Designing a minibinder against an aldehyde-activating protein

The starting design is a helical minibinder of 74 residues, set against an aldehyde-activating protein from Alphaproteobacteria. All structures and outcomes here are computed predictions, not measurements.

Target sequence: MSDHKARCACGAVEIALSGSPVLQCYCHCSDCRDWLGAPVHGATGWPKAQVRWVKGADNVTTYKRTENSHRKSCKSCGGAVLVEHPSIGVVDVLASNIKDMKFSPSMHIYYGERMIDMKDGLPKFRKAPAALGGDGETMPE

Starting sequence: GSEEYIKEFEEILRQFIDDEEIVRRAVEEMKKAGLKNINKVKAVYAAVMIKVSPENQVEFVKAMRKLLKRIKSS

In silico complex, binder last:
């Protein structure tokens, strides 16, 4: 059984991840880019039951963008850690925080909001597939 | 042909996903992806995984891997 760990920039917050993520993608939406201060978000989706707080659970701030989007950052360093999506039971863990797992995305979502072109041959959804709440439409890279 | 694979994709989804609207839209997305673009095919099934209950995800992945192998070899 695979186990992985995710850490904030300073190491004060640590997450244990069991098994494998159910989804890996690039998200180009402005909410992610604004929160992270980054041109794109490398996202990994994990069932909540596979995510365990090891260290620093009380050392995070929460930005509740919506009731279904709780963005957590380390109080000590300010580094982003994860986003909880309570209504769907999935946790979005920043791929860059998982030091022992290669990021292997299958798609780009919200590519219509992108600030960089990424010509990597992966499907580019203008918004998202239907299962992720979008319309399933893709666009050129 | 490709219609045969799309029917098989739909049959797999109906075993694991009760939401008729999600199944219908995923099948439409697979038709639009076509069987030539394996990355789009993978993206469609990866997205629907979030709708499969955790206890059934291993069996879902097994069924989808078998289908993807046959698509790649056709």

The binder rests on its second and third helices. On helix 2, I22, R25 and E29 lie along the target's loop from P129 to G136, and K32 forms a salt bridge with target E137. Helix 3 runs from N39 and K40, beside target P123, to M49 and I50, which meet a hydrophobic patch formed by target V22, V90 and L132.

Every change is made in the binder. Each design is built on, and compared with, the best so far, called the incumbent.

1. What does N39R do in helix 3? Result: The modelled interaction gets stronger. Asparagine hydrogen-bonds to the backbone of target G121 and touches P123. Arginine keeps both, packs against G121 and adds a hydrogen bond to the backbone of D120. Its length and hydrogen-bond donors probably suit this loop's carbonyls. This design becomes the incumbent.

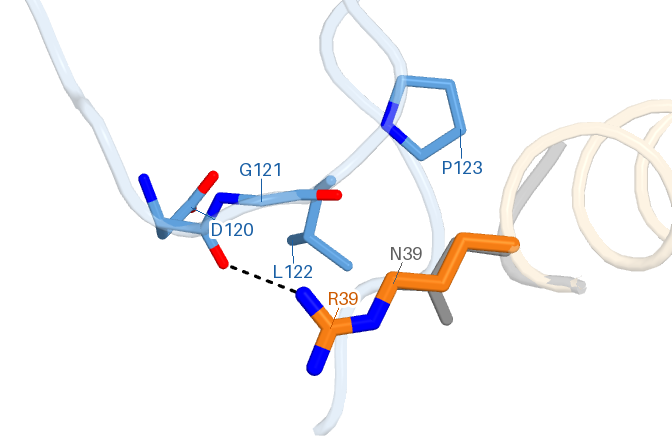
N39R beside target D120, G121 and P123, with the old side chain gray, the new one orange and target residues blue. In every panel, a dashed line is a polar contact in that particular model; the text goes by what most predictions agree on, which may be fewer bonds.

2. How does I22V fare in helix 2? Result: It weakens the modelled interaction. Isoleucine rests on target A131, whereas valine, one carbon shorter, makes no lasting contact. Binder R25 also loses its hydrogen bond to the backbone of target G134, so I22 may help steady this loop. I22 stays.

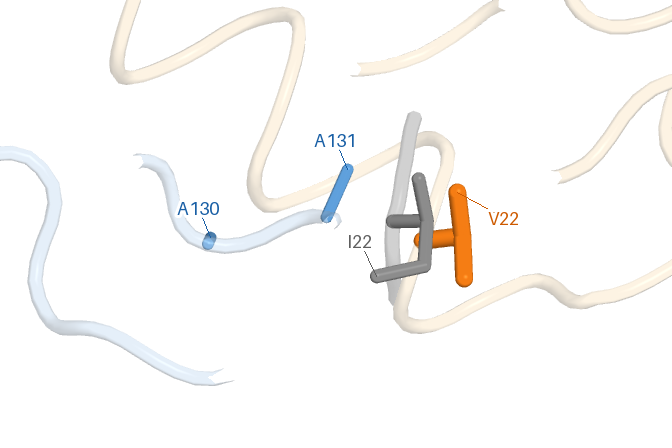
I22V near target A130 and A131.

3. What follows from R39F? Result: The modelled interaction gets much weaker, and the binder can no longer be placed reliably. Phenylalanine's ring cannot donate the hydrogen bonds that arginine makes to target D120 and G121, a likely cause. R39 stays.

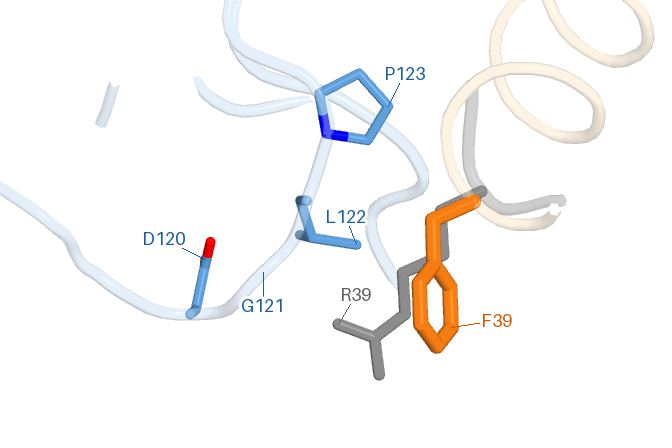
R39F overlaid on the incumbent's pose, with target D120, G121 and P123.

4. What about Y5L in helix 1 together with R39N? Result: The modelled interaction weakens sharply, leaving no dependable binding position. Asparagine gives up arginine's reach to target D120, but the starting design docks with N39 and differs only by Y5L. Y5 has no stable target contact, so it may support the binder's fold. Neither change is kept.

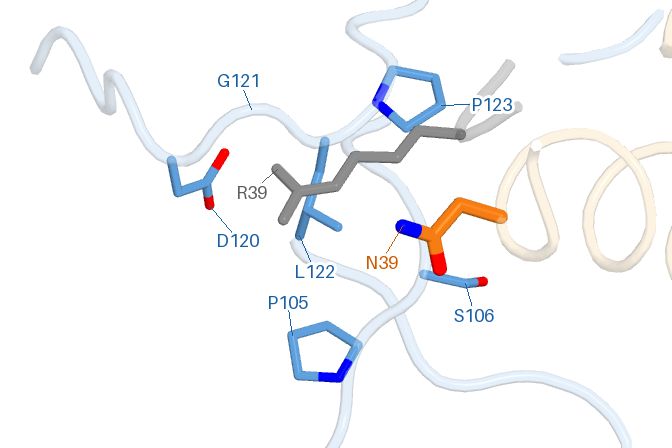
R39N beside target D120, G121 and P123.

5. How do E20K in helix 2 and V44L in helix 3 perform? Result: Together they strengthen the modelled interaction. Valine makes no regular target contact, but the longer leucine reaches target F125 and P129, while binder A43 loses touch with F125. Position 20 stays off the interface. The new hydrophobic packing is a plausible cause, though the changes are not tested separately. Both enter the incumbent.

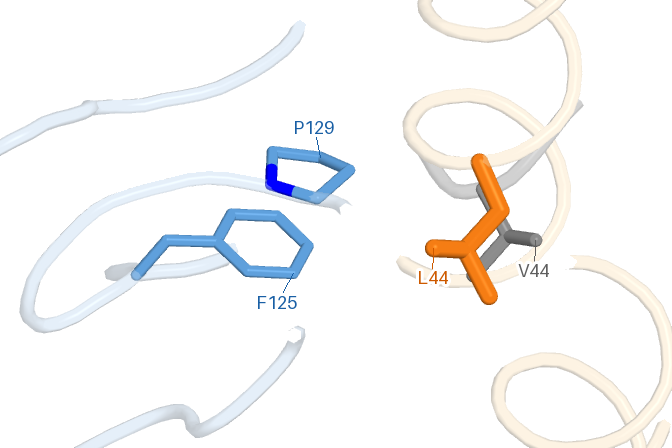
V44L with target F125 and P129.

6. What comes of K31R in helix 2 and V61I in helix 4? Result: The modelled interaction is essentially unchanged. Both changes preserve the side chain's character, and neither position engages the target before or after. The incumbent stands.

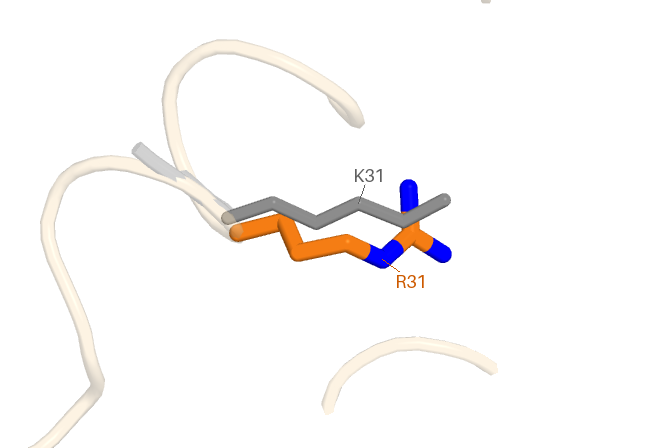
K31R, with no target residue near enough to be drawn.

7. What happens with I22T and E29N, both in helix 2? Result: The modelled interaction becomes far weaker, with no convincing placement. In the incumbent, I22 touches target A131, while E29 lies against P129, A130 and G136 and hydrogen-bonds to the A130 backbone. Shortening both side chains may loosen the hold on this loop. Both changes are dropped.

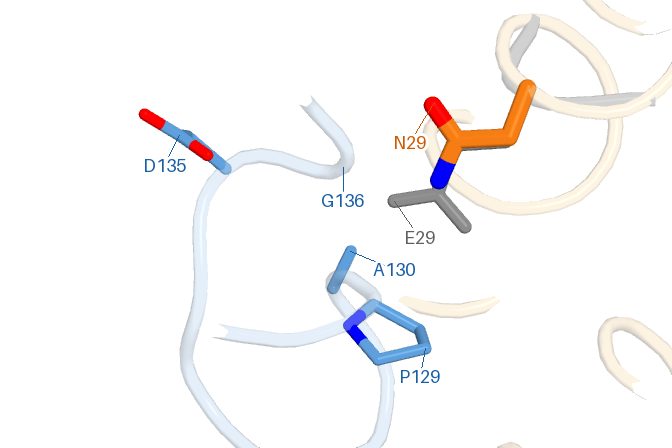
E29N overlaid on the incumbent's pose, with target P129, A130 and G136.

8. How does helix 3 take K40I and A46G? Result: The modelled interaction gets weaker. Lysine contacts target P123 and T138 and hydrogen-bonds to T138; isoleucine retains only P123. A46 grazes target V22, L23, S106 and M107, and glycine only the first two. Lost reach and glycine's tendency to destabilize helices could each contribute. The incumbent remains.

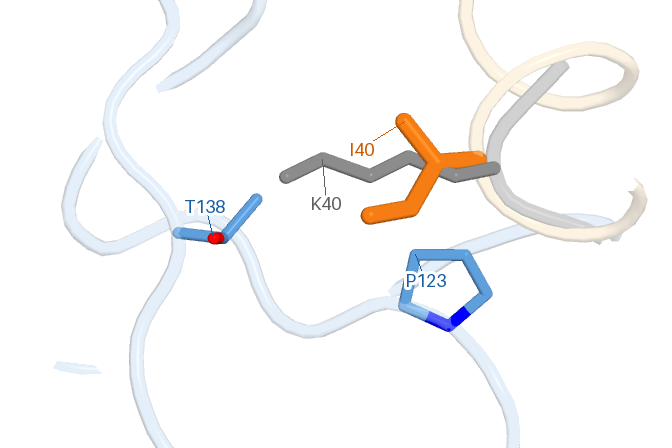
K40I with target P123 and T138.

9. What is the effect of K40Y with L44S? Result: This pair weakens the modelled interaction. Tyrosine still touches target P123 and T138 but lacks lysine's hydrogen bond. Small, polar serine gives up leucine's contacts with target F125 and P129. Binder E29 also loses packing against target P129 and A130, as does binder A47 against L132, suggesting a wider loosening. Neither change is adopted.

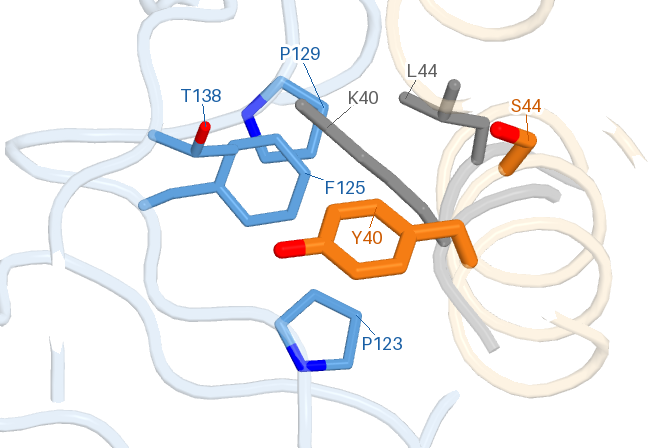
K40Y and L44S with target P123, F125, P129 and T138.

10. What do R39Y and A47L do in helix 3? Result: A much weaker modelled interaction follows, and the docking is uncertain. Tyrosine probably cannot reproduce arginine's bonds to the backbone of target D120 and G121. Leucine may crowd target P129 and L132, where alanine already makes contact. Either could be responsible, and both are discarded.

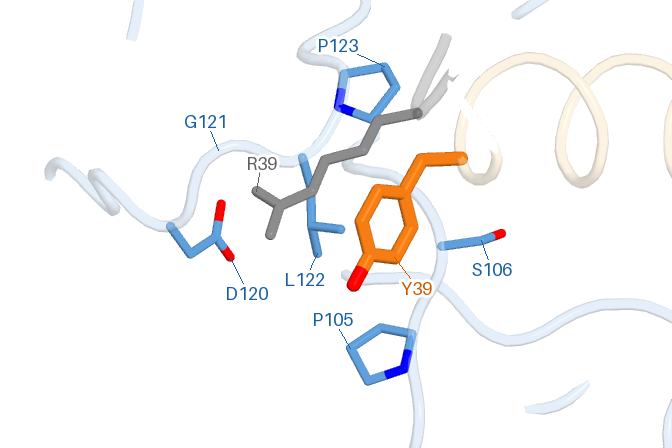
R39Y beside target D120, G121 and P123.

11. How does A46G combine with A47M? Result: The modelled interaction weakens greatly, and no trustworthy complex emerges. A46G also appears in design 8, which still docks, so suspicion falls on methionine. It may be too large for the space alanine occupies against target P129 and L132. Both alanines stay.

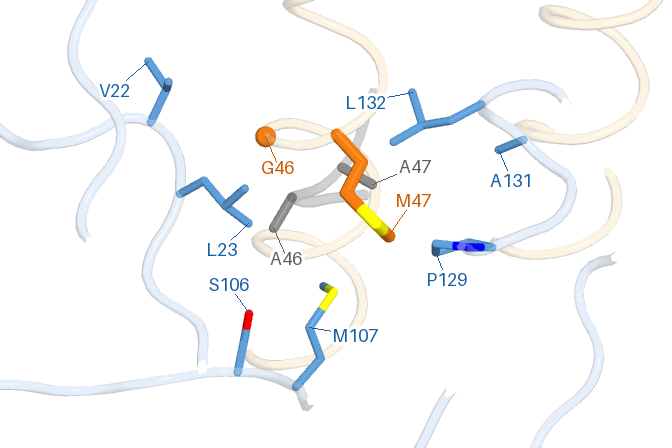
A47M and A46G with target V22, L23, P129 and L132.

12. What about R39D and K42E in helix 3? Result: The modelled interaction is far weaker, with the binder's position unresolved. Both changes turn positive charges negative. Aspartate cannot donate arginine's hydrogen bonds and may be repelled by target D120. K42 has no persistent target contact, though its reversal could also matter. The incumbent holds.

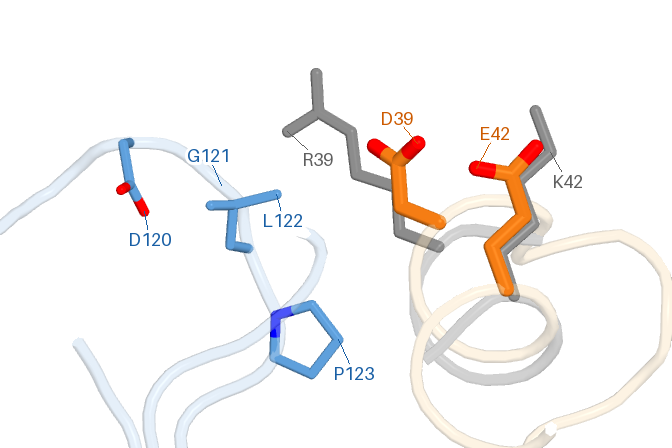
R39D and K42E with target D120, G121 and P123.

13. How do K40M and, at the chain's end, S74N fare? Result: The modelled interaction grows stronger. Methionine loses lysine's hydrogen bond to target T138, but keeps the packing on P123 and T138 and adds F125, which the isoleucine and tyrosine variants miss. Position 74 stays clear of the target, so this flexible hydrophobic side chain is the likelier contributor. Both changes join the incumbent.

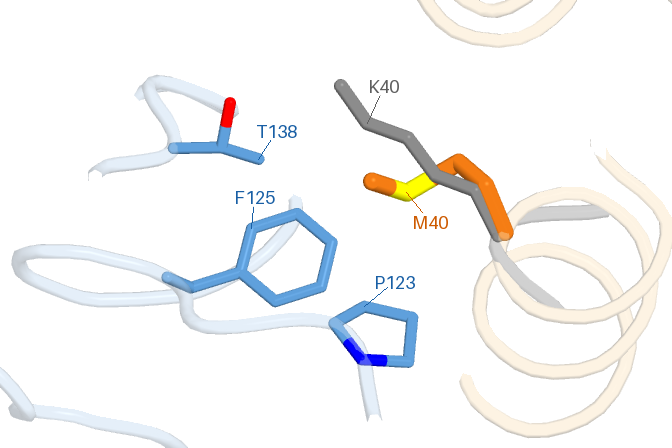
K40M with target P123, F125 and T138.

14. What follows from M30F in helix 2 and I50L in helix 3? Result: They make the modelled interaction weaker. Leucine keeps isoleucine's contacts with target V90 and L132 and trades L23 for V22. Neither residue at position 30 engages the target. These contacts do not clearly explain the decline. Neither change is carried forward.

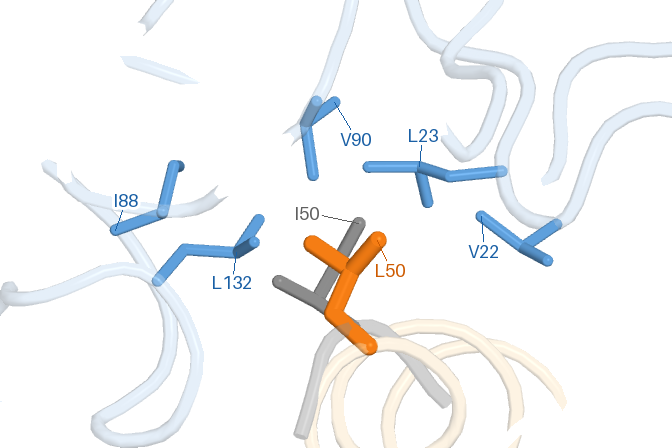
I50L with target V22, L23, V90 and L132.

15. What happens when I50L is paired with A43D? Result: The modelled interaction drops steeply in strength, and the binder finds no reliable seat. A43 lies against target M107 and P123, a nonpolar setting where burying a charge is probably costly. Since design 14 docks with I50L, aspartate is the main suspect. The incumbent stays.

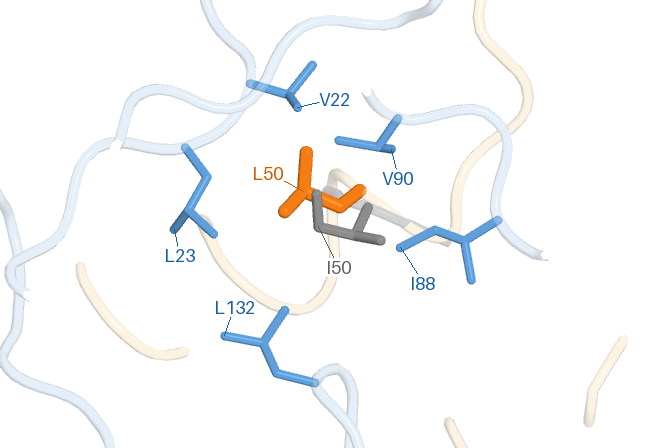
I50L overlaid on the incumbent's pose, with target V22, L23, V90 and L132.

16. And I50L with L68R in helix 4? Result: The modelled interaction stays about level. Leucine again exchanges target L23 for V22, and position 68 remains off the interface. The patch appears to accept either isoleucine or leucine, hinting that M30F is the liability in design 14. The incumbent is retained.

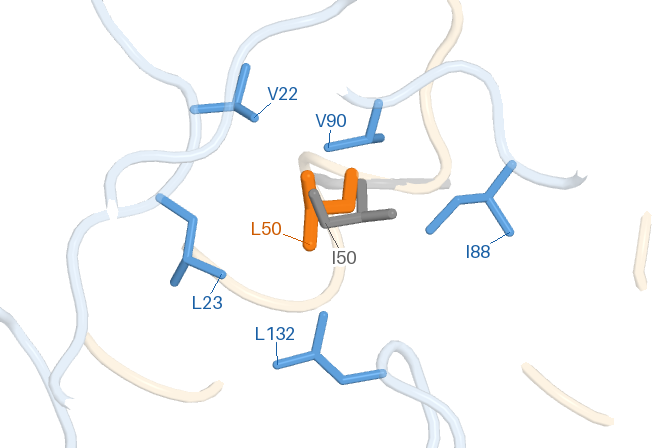
I50L among target V22, L23, I88, V90 and L132.

17. What do A43L and A46L do in helix 3? Result: They leave the modelled interaction much weaker, without a credible docked arrangement. A43 touches target M107 and P123, and A46 skims V22, L23, S106 and M107. The bulkier leucines may hold the helix away from this surface. Neither is kept.

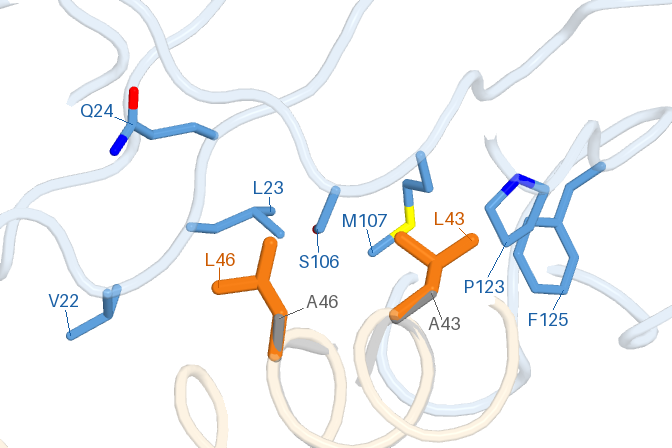
A43L and A46L overlaid on the incumbent's pose, with target V22, L23, S106, M107 and P123.

The best design overall is design 13, carrying E20K, N39R, K40M, V44L and S74N. Its modelled interaction is far stronger than the starting design's, and its interface is predicted with confidence.

Final sequence: GSEEYIKEFEEILRQFIDDKEIVRRAVEEMKKAGLKNIRMVKALYAAVMIKVSPENQVEFVKAMRKLLKRIKSN

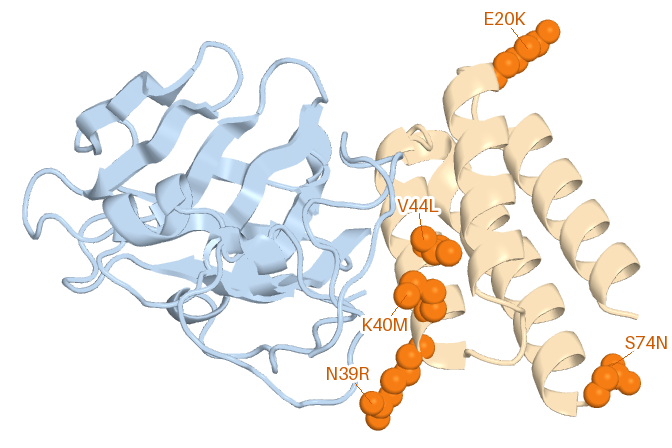
The final complex, with the target pale blue, the binder pale orange and the side chains that differ from the start as orange spheres.

What does this target want from a binder? On helix 3, the predictions favor arginine at 39, donating hydrogen bonds to the backbone of target D120 and G121, and hydrophobic side chains that reach target F125: methionine at 40 and leucine at 44. They favor alanine at the close-fitting positions 43, 46 and 47, and isoleucine or leucine at 50 against target V90 and L132. On helix 2, they favor keeping I22 and E29 along the target's loop around A130. The neighboring R25 and K32 supply polar contacts, though neither is varied.

The predictions disfavor aromatic or acidic residues at 39, shorter side chains at 22, serine at 44, charge at 43, glycine at 46 and added bulk at the three alanines. They also suggest keeping Y5 and M30, which may support the fold. Most of these preferences come from paired changes, so the evidence is most direct for R39 and I22.